Student: What surface does the binder cover on this four helix bundle protein from Alistipes sp.?

Tutor: A helical face where acidic side chains lie among hydrophobic and aromatic ones. All structures and outcomes here are model predictions, not experimental measurements.

Student: The target sequence is: MALTEQLPIYRCALRLTAQVAPLIRNFSKHYKYSLGGRLLDLCLDLPELIFDANSHYDKVPYLEELLRRLQRLRMLFNVCLDQRELSERQYAPVAMTLDEIGRQATAWRDKFGRESRQRAEQRAAYVESRIEQIVREMVAERLDGLGETDRDKQ

The starting binder, a nanobody, is: QVQLVESGGGLVQAGGSLRLSCAVSGRTFTVRRVGWFRQAPGKEREFVAGIRKVLSITYVADSAKGRFTISRDNAKNSVYLQMDSLKPEDTALYYCAASLIIGPGLYIRPSDYHYWGQGTQVTVSS

Backbone model:
């Protein structure tokens, strides 16, 4: 397994925080610790969710939570734009980073989902094959037993 | 700037239970983890249990596993340590601590934590 720190998506999440923190520092007092605090909190959630996804076999719950947190970030940034705490020029590089994290998270989730489905299908096919073999062996034993019983009654 | 205040300590018989509370105030949005540590006389602070903000993931030290449970109430900005099946060797001054660090690892060392409470005494009699 690659170390989480080496993953491109993890580096993007750290870059997002580095882009956002200076913007929050410049928020008005009214919004700095409310909207600003909420934005920073969500940014800091992303590297931890990426670590979780990298550390667990079933990655989908963590990647879906990551995608939900990205959507919350987008919605809060729209509020910041509406309240003029952030200009579109300031937001543009942040939006690009959010989109990149989203693309990578989606690709990671979809790749894992295909591989997991393929493994589940293979396991189910194996189990069905084993059941069929057991049933054939049981039927064969009963037919042999009936023949032996008839012969013994002779 | 983050402040932590512990409460809930006291004297309890072996086999009993206590629930410690840690009220977190100040710039609470910066807090990424809260941990409980304890220190018996003449010993170093040792990690007991920790809880991570995102998804409320917990880790409990081997000495307390199965007996202690850590939980969080976001509405009250509080973290709790439920201590069951207490033993005399659990006697110590219990501290809660907050970490602002993002990164991999269990954060079990005192140096991983940036803000500390004053501590609450737990005494377990035989």
């Amino acid at each position: 397994m690659a170390l989480t720190e080496q993953l491109p998506i993890y580096r993007c999440a750290l870059r997002l925080t580095a882009q956002v923190a200076p913007l929050i520092r410049n928020f008005s007092k009214h919004y700095k610790y409310s909207l600003g605090g909420r934005l920073l909190d969500l940014c800091l959630d992303l590297p931890e969710l990426i670590f979780d996804a990298n550390s667990h076999y079933d990655k989908v719950p963590y990647l879906e939570e990551l995608l939900r947190r990205l959507q919350r970030l987008r919605m809060l940034f729209n509020v910041c734009l509406d309240q003029r705490e952030l200009s579109e020029r300031q937001y543009a590089p942040v939006a690009m980073t959010l989109d990149e994290i989203g693309r990578q998270a989606t690709a990671w989730r979809d790749k894992f989902g295909r591989e997991s489905r393929q493994r589940a299908e293979q396991r189910a096919a194996y189990v069905e094959s084993r059941i069929e073999q057991i049933v054939r062996e049981m039927v064969a034993e009963r037919l042999d037993g009936l023949g032996e019983t008839d012969r013994d009654k002779q | 700037q983050v402040q932590l205040v512990e409460s809930g300590g006291g004297l309890v018989q072996a086999g009993g239970s206590l629930r410690l509370s840690c009220a977190v105030s100040g710039r609470t949005f910066t807090v990424r983890r809260v941990g409980w540590f304890r220190q018996a006389p003449g010993k170093e602070r040792e990690f007991v249990a920790g809880i991570r903000k995102v998804l409320s993931i917990t880790y409990v030290a081997d000495s307390a596993k199965g007996r202690f449970t850590i939980s969080r109430d976001n509405a009250k900005n509080s973290v709790y340590l439920q201590m069951d099946s207490l033993k005399p060797e659990d006697t110590a001054l219990y501290y809660c601590a907050a970490s602002l660090i993002i990164g991999p690892g269990l954060y079990i060392r005192p140096s991983d934590y940036h803000y500390w409470g004053q501590g609450t005494q737990v005494t377990v009699s035989s």

How do they meet?

Tutor: Numbering runs sequentially along each chain, without an antibody scheme, and replacements always refer to the binder. In CDR1, R27 and F29 lie against the target's Y33, while R32 and R33 pair with its acids. CDR2 adds salt bridges through R52 and K53 and nonpolar contact through V54 and L55. From CDR3, I102 and P104 reach the area around the target's P47 and F51. Each candidate is compared with the reference, the best design so far.

Student: What does R27P+R52Y do?

Tutor: The predicted effect is strongly negative. In the reference, R27 touches the target's Y33, and R52 lies along its E48 and forms a salt bridge with its D52. The candidate has no reliable placement. Tyrosine cannot supply that charge and proline restricts the backbone, so either could be responsible.

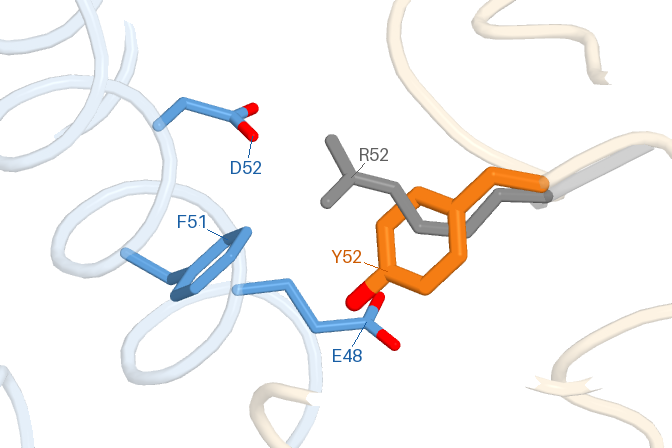
R52Y overlaid on the reference pose near target E48, F51 and D52, with the old side chain gray, the new one orange and target residues blue. These views use one predicted model apiece and draw its polar contacts as dashes; the discussion ignores those that don't recur across predictions.

Student: And R52S+V54I?

Tutor: Again the prediction is strongly negative, with no dependable pose. Serine is too short and uncharged to reproduce the bridge to the target's D52. Isoleucine adds bulk where V54 fits against the target's D45, E48 and L49. Both candidates so far lose R52, which suggests it matters, though neither isolates it.

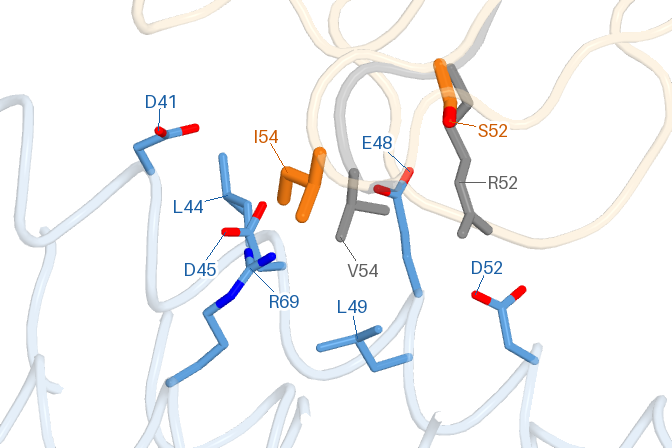
R52S+V54I overlaid on the reference pose, near target D45, E48, L49 and D52.

Student: How does T30L+G105Q fare?

Tutor: Its predicted effect is positive, and it becomes the reference. Neither new side chain makes steady target contact, and only G105 grazed the target's F51 before. Elsewhere, the binder's F29 trades the target's G37 for L40 and L44, and I102 trades L44 for F51. The loops may settle differently, but the contacts do not say which replacement helps.

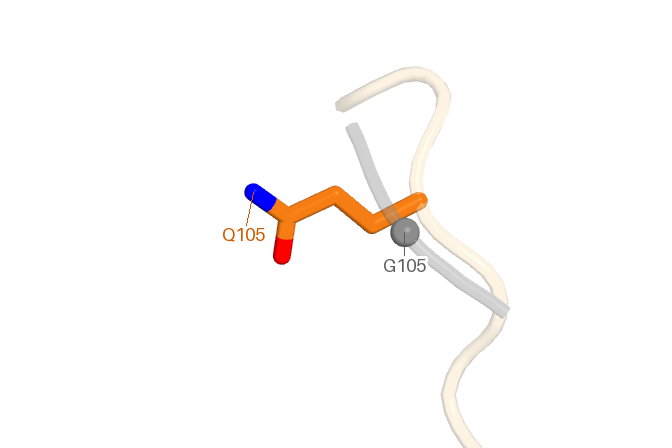
G105Q with the earlier binder overlaid on the new pose, and no target residue close enough to draw.

Student: What about V54G+I102G+P104G?

Tutor: It has a large negative predicted effect. V54 meets the target's D45, E48 and L49, I102 covers its P47, E48 and F51, and P104 also rests on F51. With glycines, no convincing complex emerges. Lost nonpolar surface and looser loops are plausible reasons.

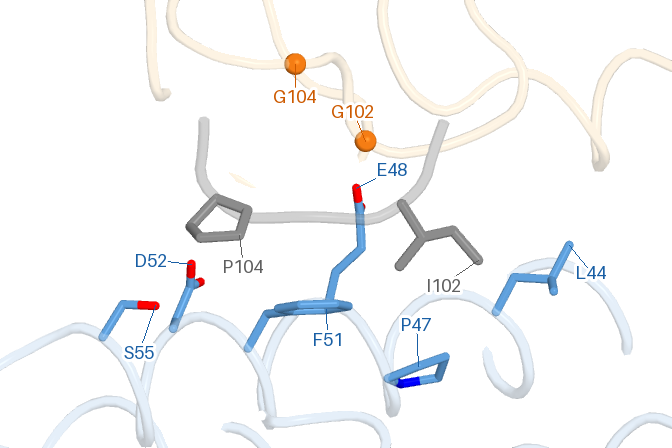
I102G and P104G overlaid on the reference pose, near target P47, E48 and F51.

Student: What follows from R32N+V54T?

Tutor: The prediction turns sharply negative. R32 in this reference lies against the target's L44 and bridges to D45 and E48, whereas the candidate's position is uncertain. Asparagine lacks arginine's reach and charge, and threonine puts a hydroxyl where valine offers a methyl beside the target's L49. Both could contribute.

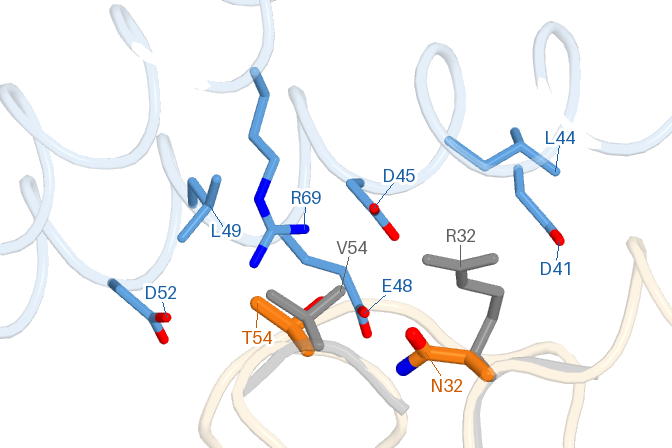
R32N+V54T overlaid on the reference pose, near target L44, D45, E48 and L49.

Student: What happens with L55M+I101V?

Tutor: The predicted effect is negative. M55 keeps leucine's contacts with the target's L49, Y62 and E65. V101 loses a faint touch on the target's E48, and the binder's F29 leaves L44. Those small shifts explain the result only weakly.

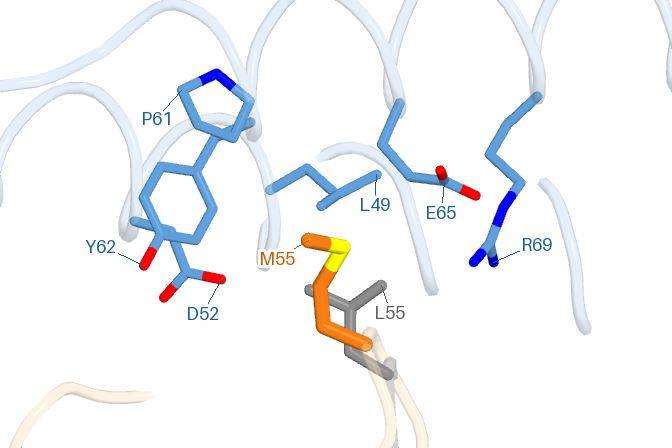
L55M near target L49, Y62 and E65.

Student: And L55F+I102L?

Tutor: This too is negative in the prediction. F55 meets the same target residues as leucine. L102 keeps the target's P47 and E48 but loses F51, so moving the side chain's branch point may spoil that fit. The aromatic ring at 55 could also carry a cost.

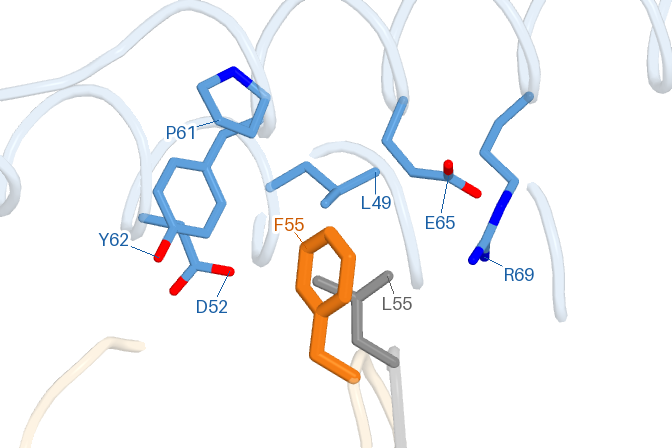
L55F near target L49, Y62 and E65.

Student: How about L55I+I101M?

Tutor: Here the predicted effect is strongly negative. I55 retains the target's L49 and Y62 but loses E65, and M101 gives up the marginal contact with E48. Isoleucine's branch near the backbone may suit this spot poorly, but the contacts do not account for so large a drop.

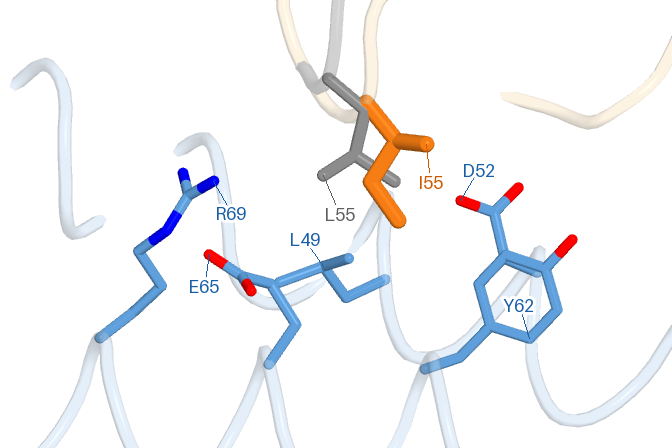
L55I near target L49, Y62 and E65.

Student: What does I101F+I102V give?

Tutor: A negative predicted effect. F101 finds no steady partner, and the shorter V102 touches the target's L44 and E48, losing P47 and F51. The binder's F29 also loses L40 and L44, and V54 loses E48. As with leucine at 102, F51 contact disappears, suggesting that isoleucine's shape is useful.

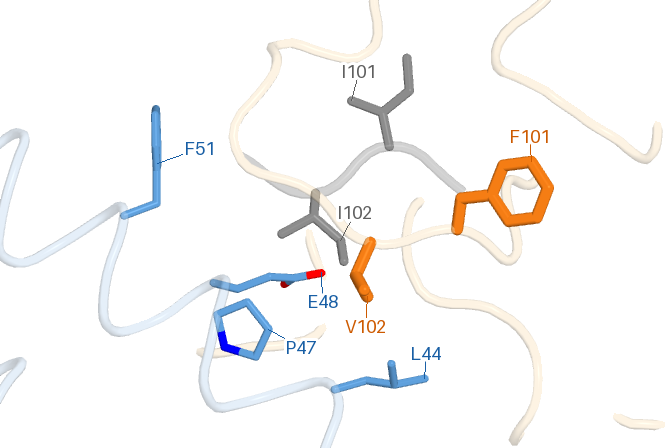
I101F+I102V near target L44, P47, E48 and F51.

Student: What about F29W+Y107R?

Tutor: The prediction is positive, and both replacements enter the reference. F29 touches the target's L40, D41 and L44, while W29 spans Y33, G37, L40 and D41. Glycine leaves room on a helix surface that a broad indole ring can plausibly cover. Position 107 has no steady contact before or after, though arginine's charge might suit this acidic face, so tryptophan cannot take sole credit.

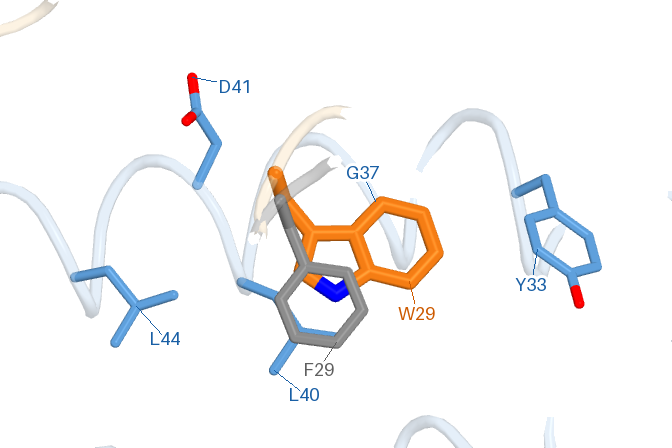
F29W near target Y33, G37, L40, D41 and L44.

Student: And V54E+L55I?

Tutor: Its predicted effect is heavily negative, and the binder cannot be placed with confidence. Glutamate brings a negative charge to where valine sits against the target's D45 and E48, so repulsion is likely. L55I, which alters the side chain facing the target's L49, Y62 and E65, also appears in an earlier losing candidate.

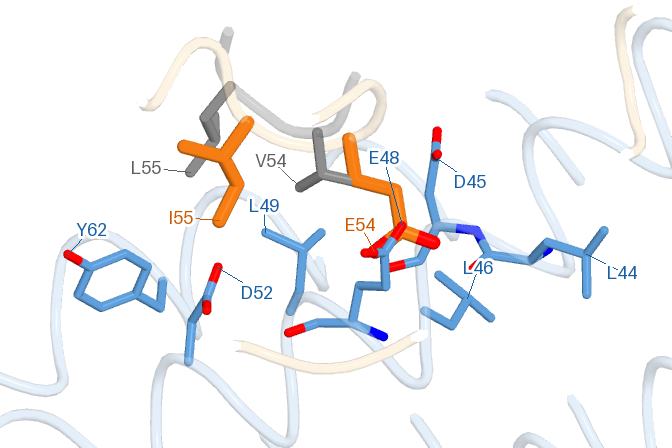
V54E+L55I overlaid on the reference pose, near target D45, E48, L49 and Y62.

Student: How does R32Y+V54T compare?

Tutor: It is strongly negative in the prediction, with no settled arrangement. R32 now bridges to the target's D41, D45 and E48, and tyrosine cannot balance those charges. V54T again adds polarity near the target's L49, and since it accompanies both asparagine and tyrosine at 32, their effects stay entangled.

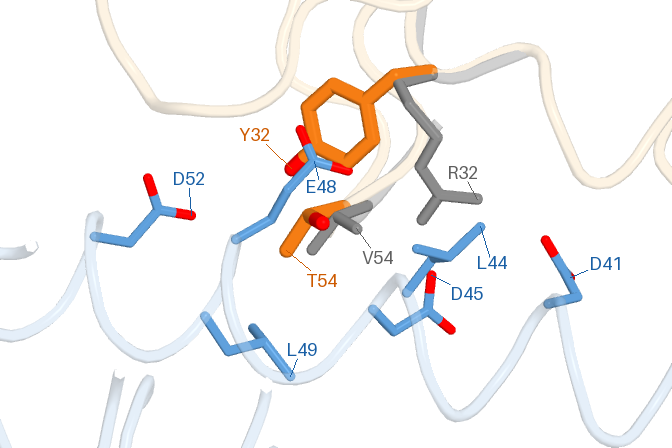
R32Y+V54T overlaid on the reference pose, near target D41, D45, E48 and L49.

Student: What comes of W29M+R32V+P104I?

Tutor: A large negative predicted effect, with no trustworthy pose. Methionine removes the ring beside the target's Y33 and G37, valine removes the salt bridges to its acids, and isoleucine replaces the rigid proline against its F51. With every loss arriving together, none can be singled out.

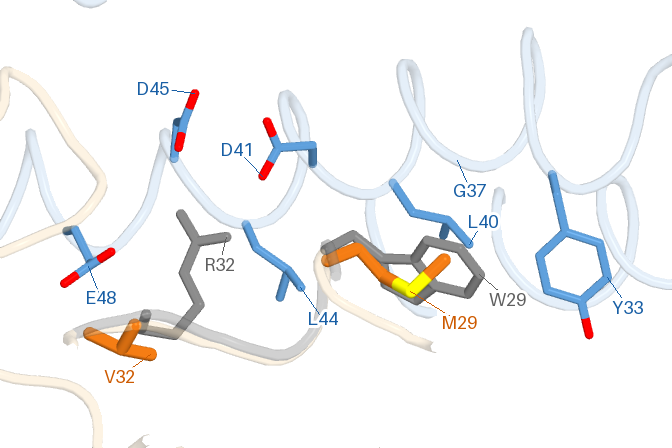
W29M and R32V overlaid on the reference pose, near target Y33, G37, D41, D45 and E48.

Student: And R33D+G103L?

Tutor: The predicted effect is strongly negative. In the reference, R33 only brushes the target's E48, and G103 its E48 and F51, yet the candidate has no well-defined pose. Aspartate may be repelled by E48, and leucine may crowd the interface or strain a turn that needs glycine.

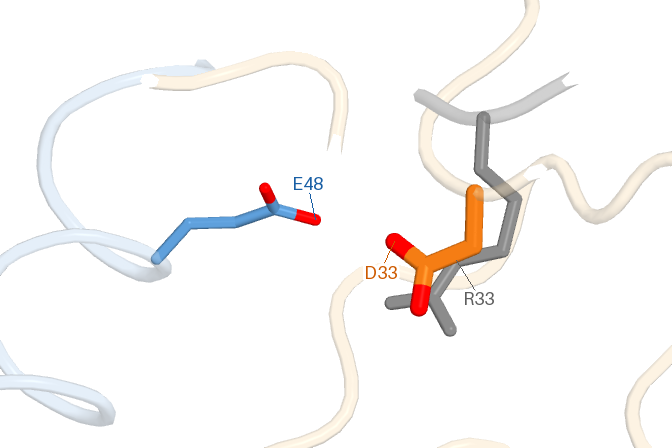
R33D near target E48.

Student: What does L100T+Q105G+L106E do?

Tutor: Its predicted effect is positive, making it the reference. None of these CDR3 positions touches the target steadily before or after, so contacts do not explain the gain. Fewer exposed hydrophobic groups or a different loop shape might help. Position 105 returns to its original glycine.

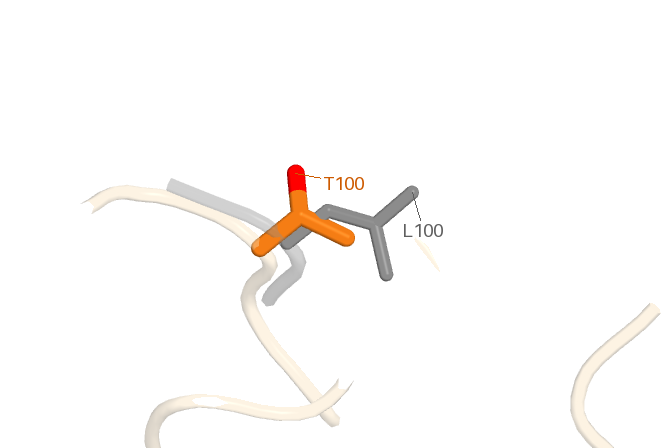
L100T, with no target residue close enough to draw.

Student: Which design is best overall?

Tutor: That last candidate, which carries F29W, T30L, L100T, L106E and Y107R. Its predicted improvement over the start is large, and its modelled interface is confident. Its sequence is: QVQLVESGGGLVQAGGSLRLSCAVSGRTWLVRRVGWFRQAPGKEREFVAGIRKVLSITYVADSAKGRFTISRDNAKNSVYLQMDSLKPEDTALYYCAASTIIGPGERIRPSDYHYWGQGTQVTVSS

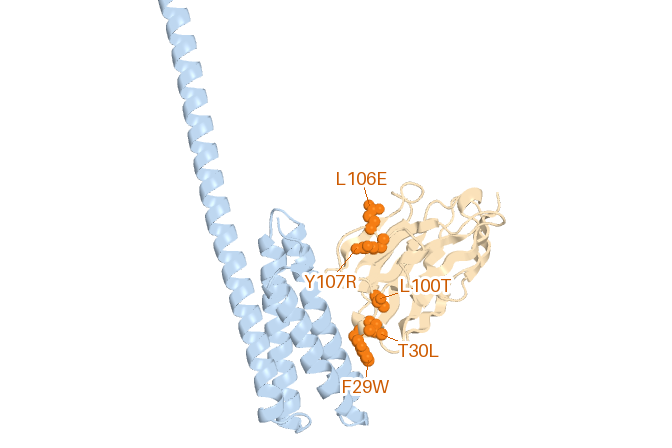
The final complex, with the target pale blue, the binder pale orange and side chains that differ from the start as orange spheres.

Student: So what does this target want from a binder?

Tutor: The predictions favor positive charge facing its acids: binder R32 against D41, D45 and E48, R52 against E48 and D52, and K53 against D41. Around these they favor closely fitted hydrophobic side chains. The binder's W29 covers the target's Y33, G37, L40, D41 and L44, V54 and L55 meet its L49, with L55 extending to Y62 and E65, and I102 and P104 share its F51.

They disfavor losing the arginines at binder positions 32 and 52, placing acids at 33 or 54, stripping contact residues to glycine, and even conservative swaps at 54, 55 and 102. Every gain includes replacements at loop positions without steady target contact, so those are worth exploring. Because replacements always come in groups, each single-position preference remains an inference.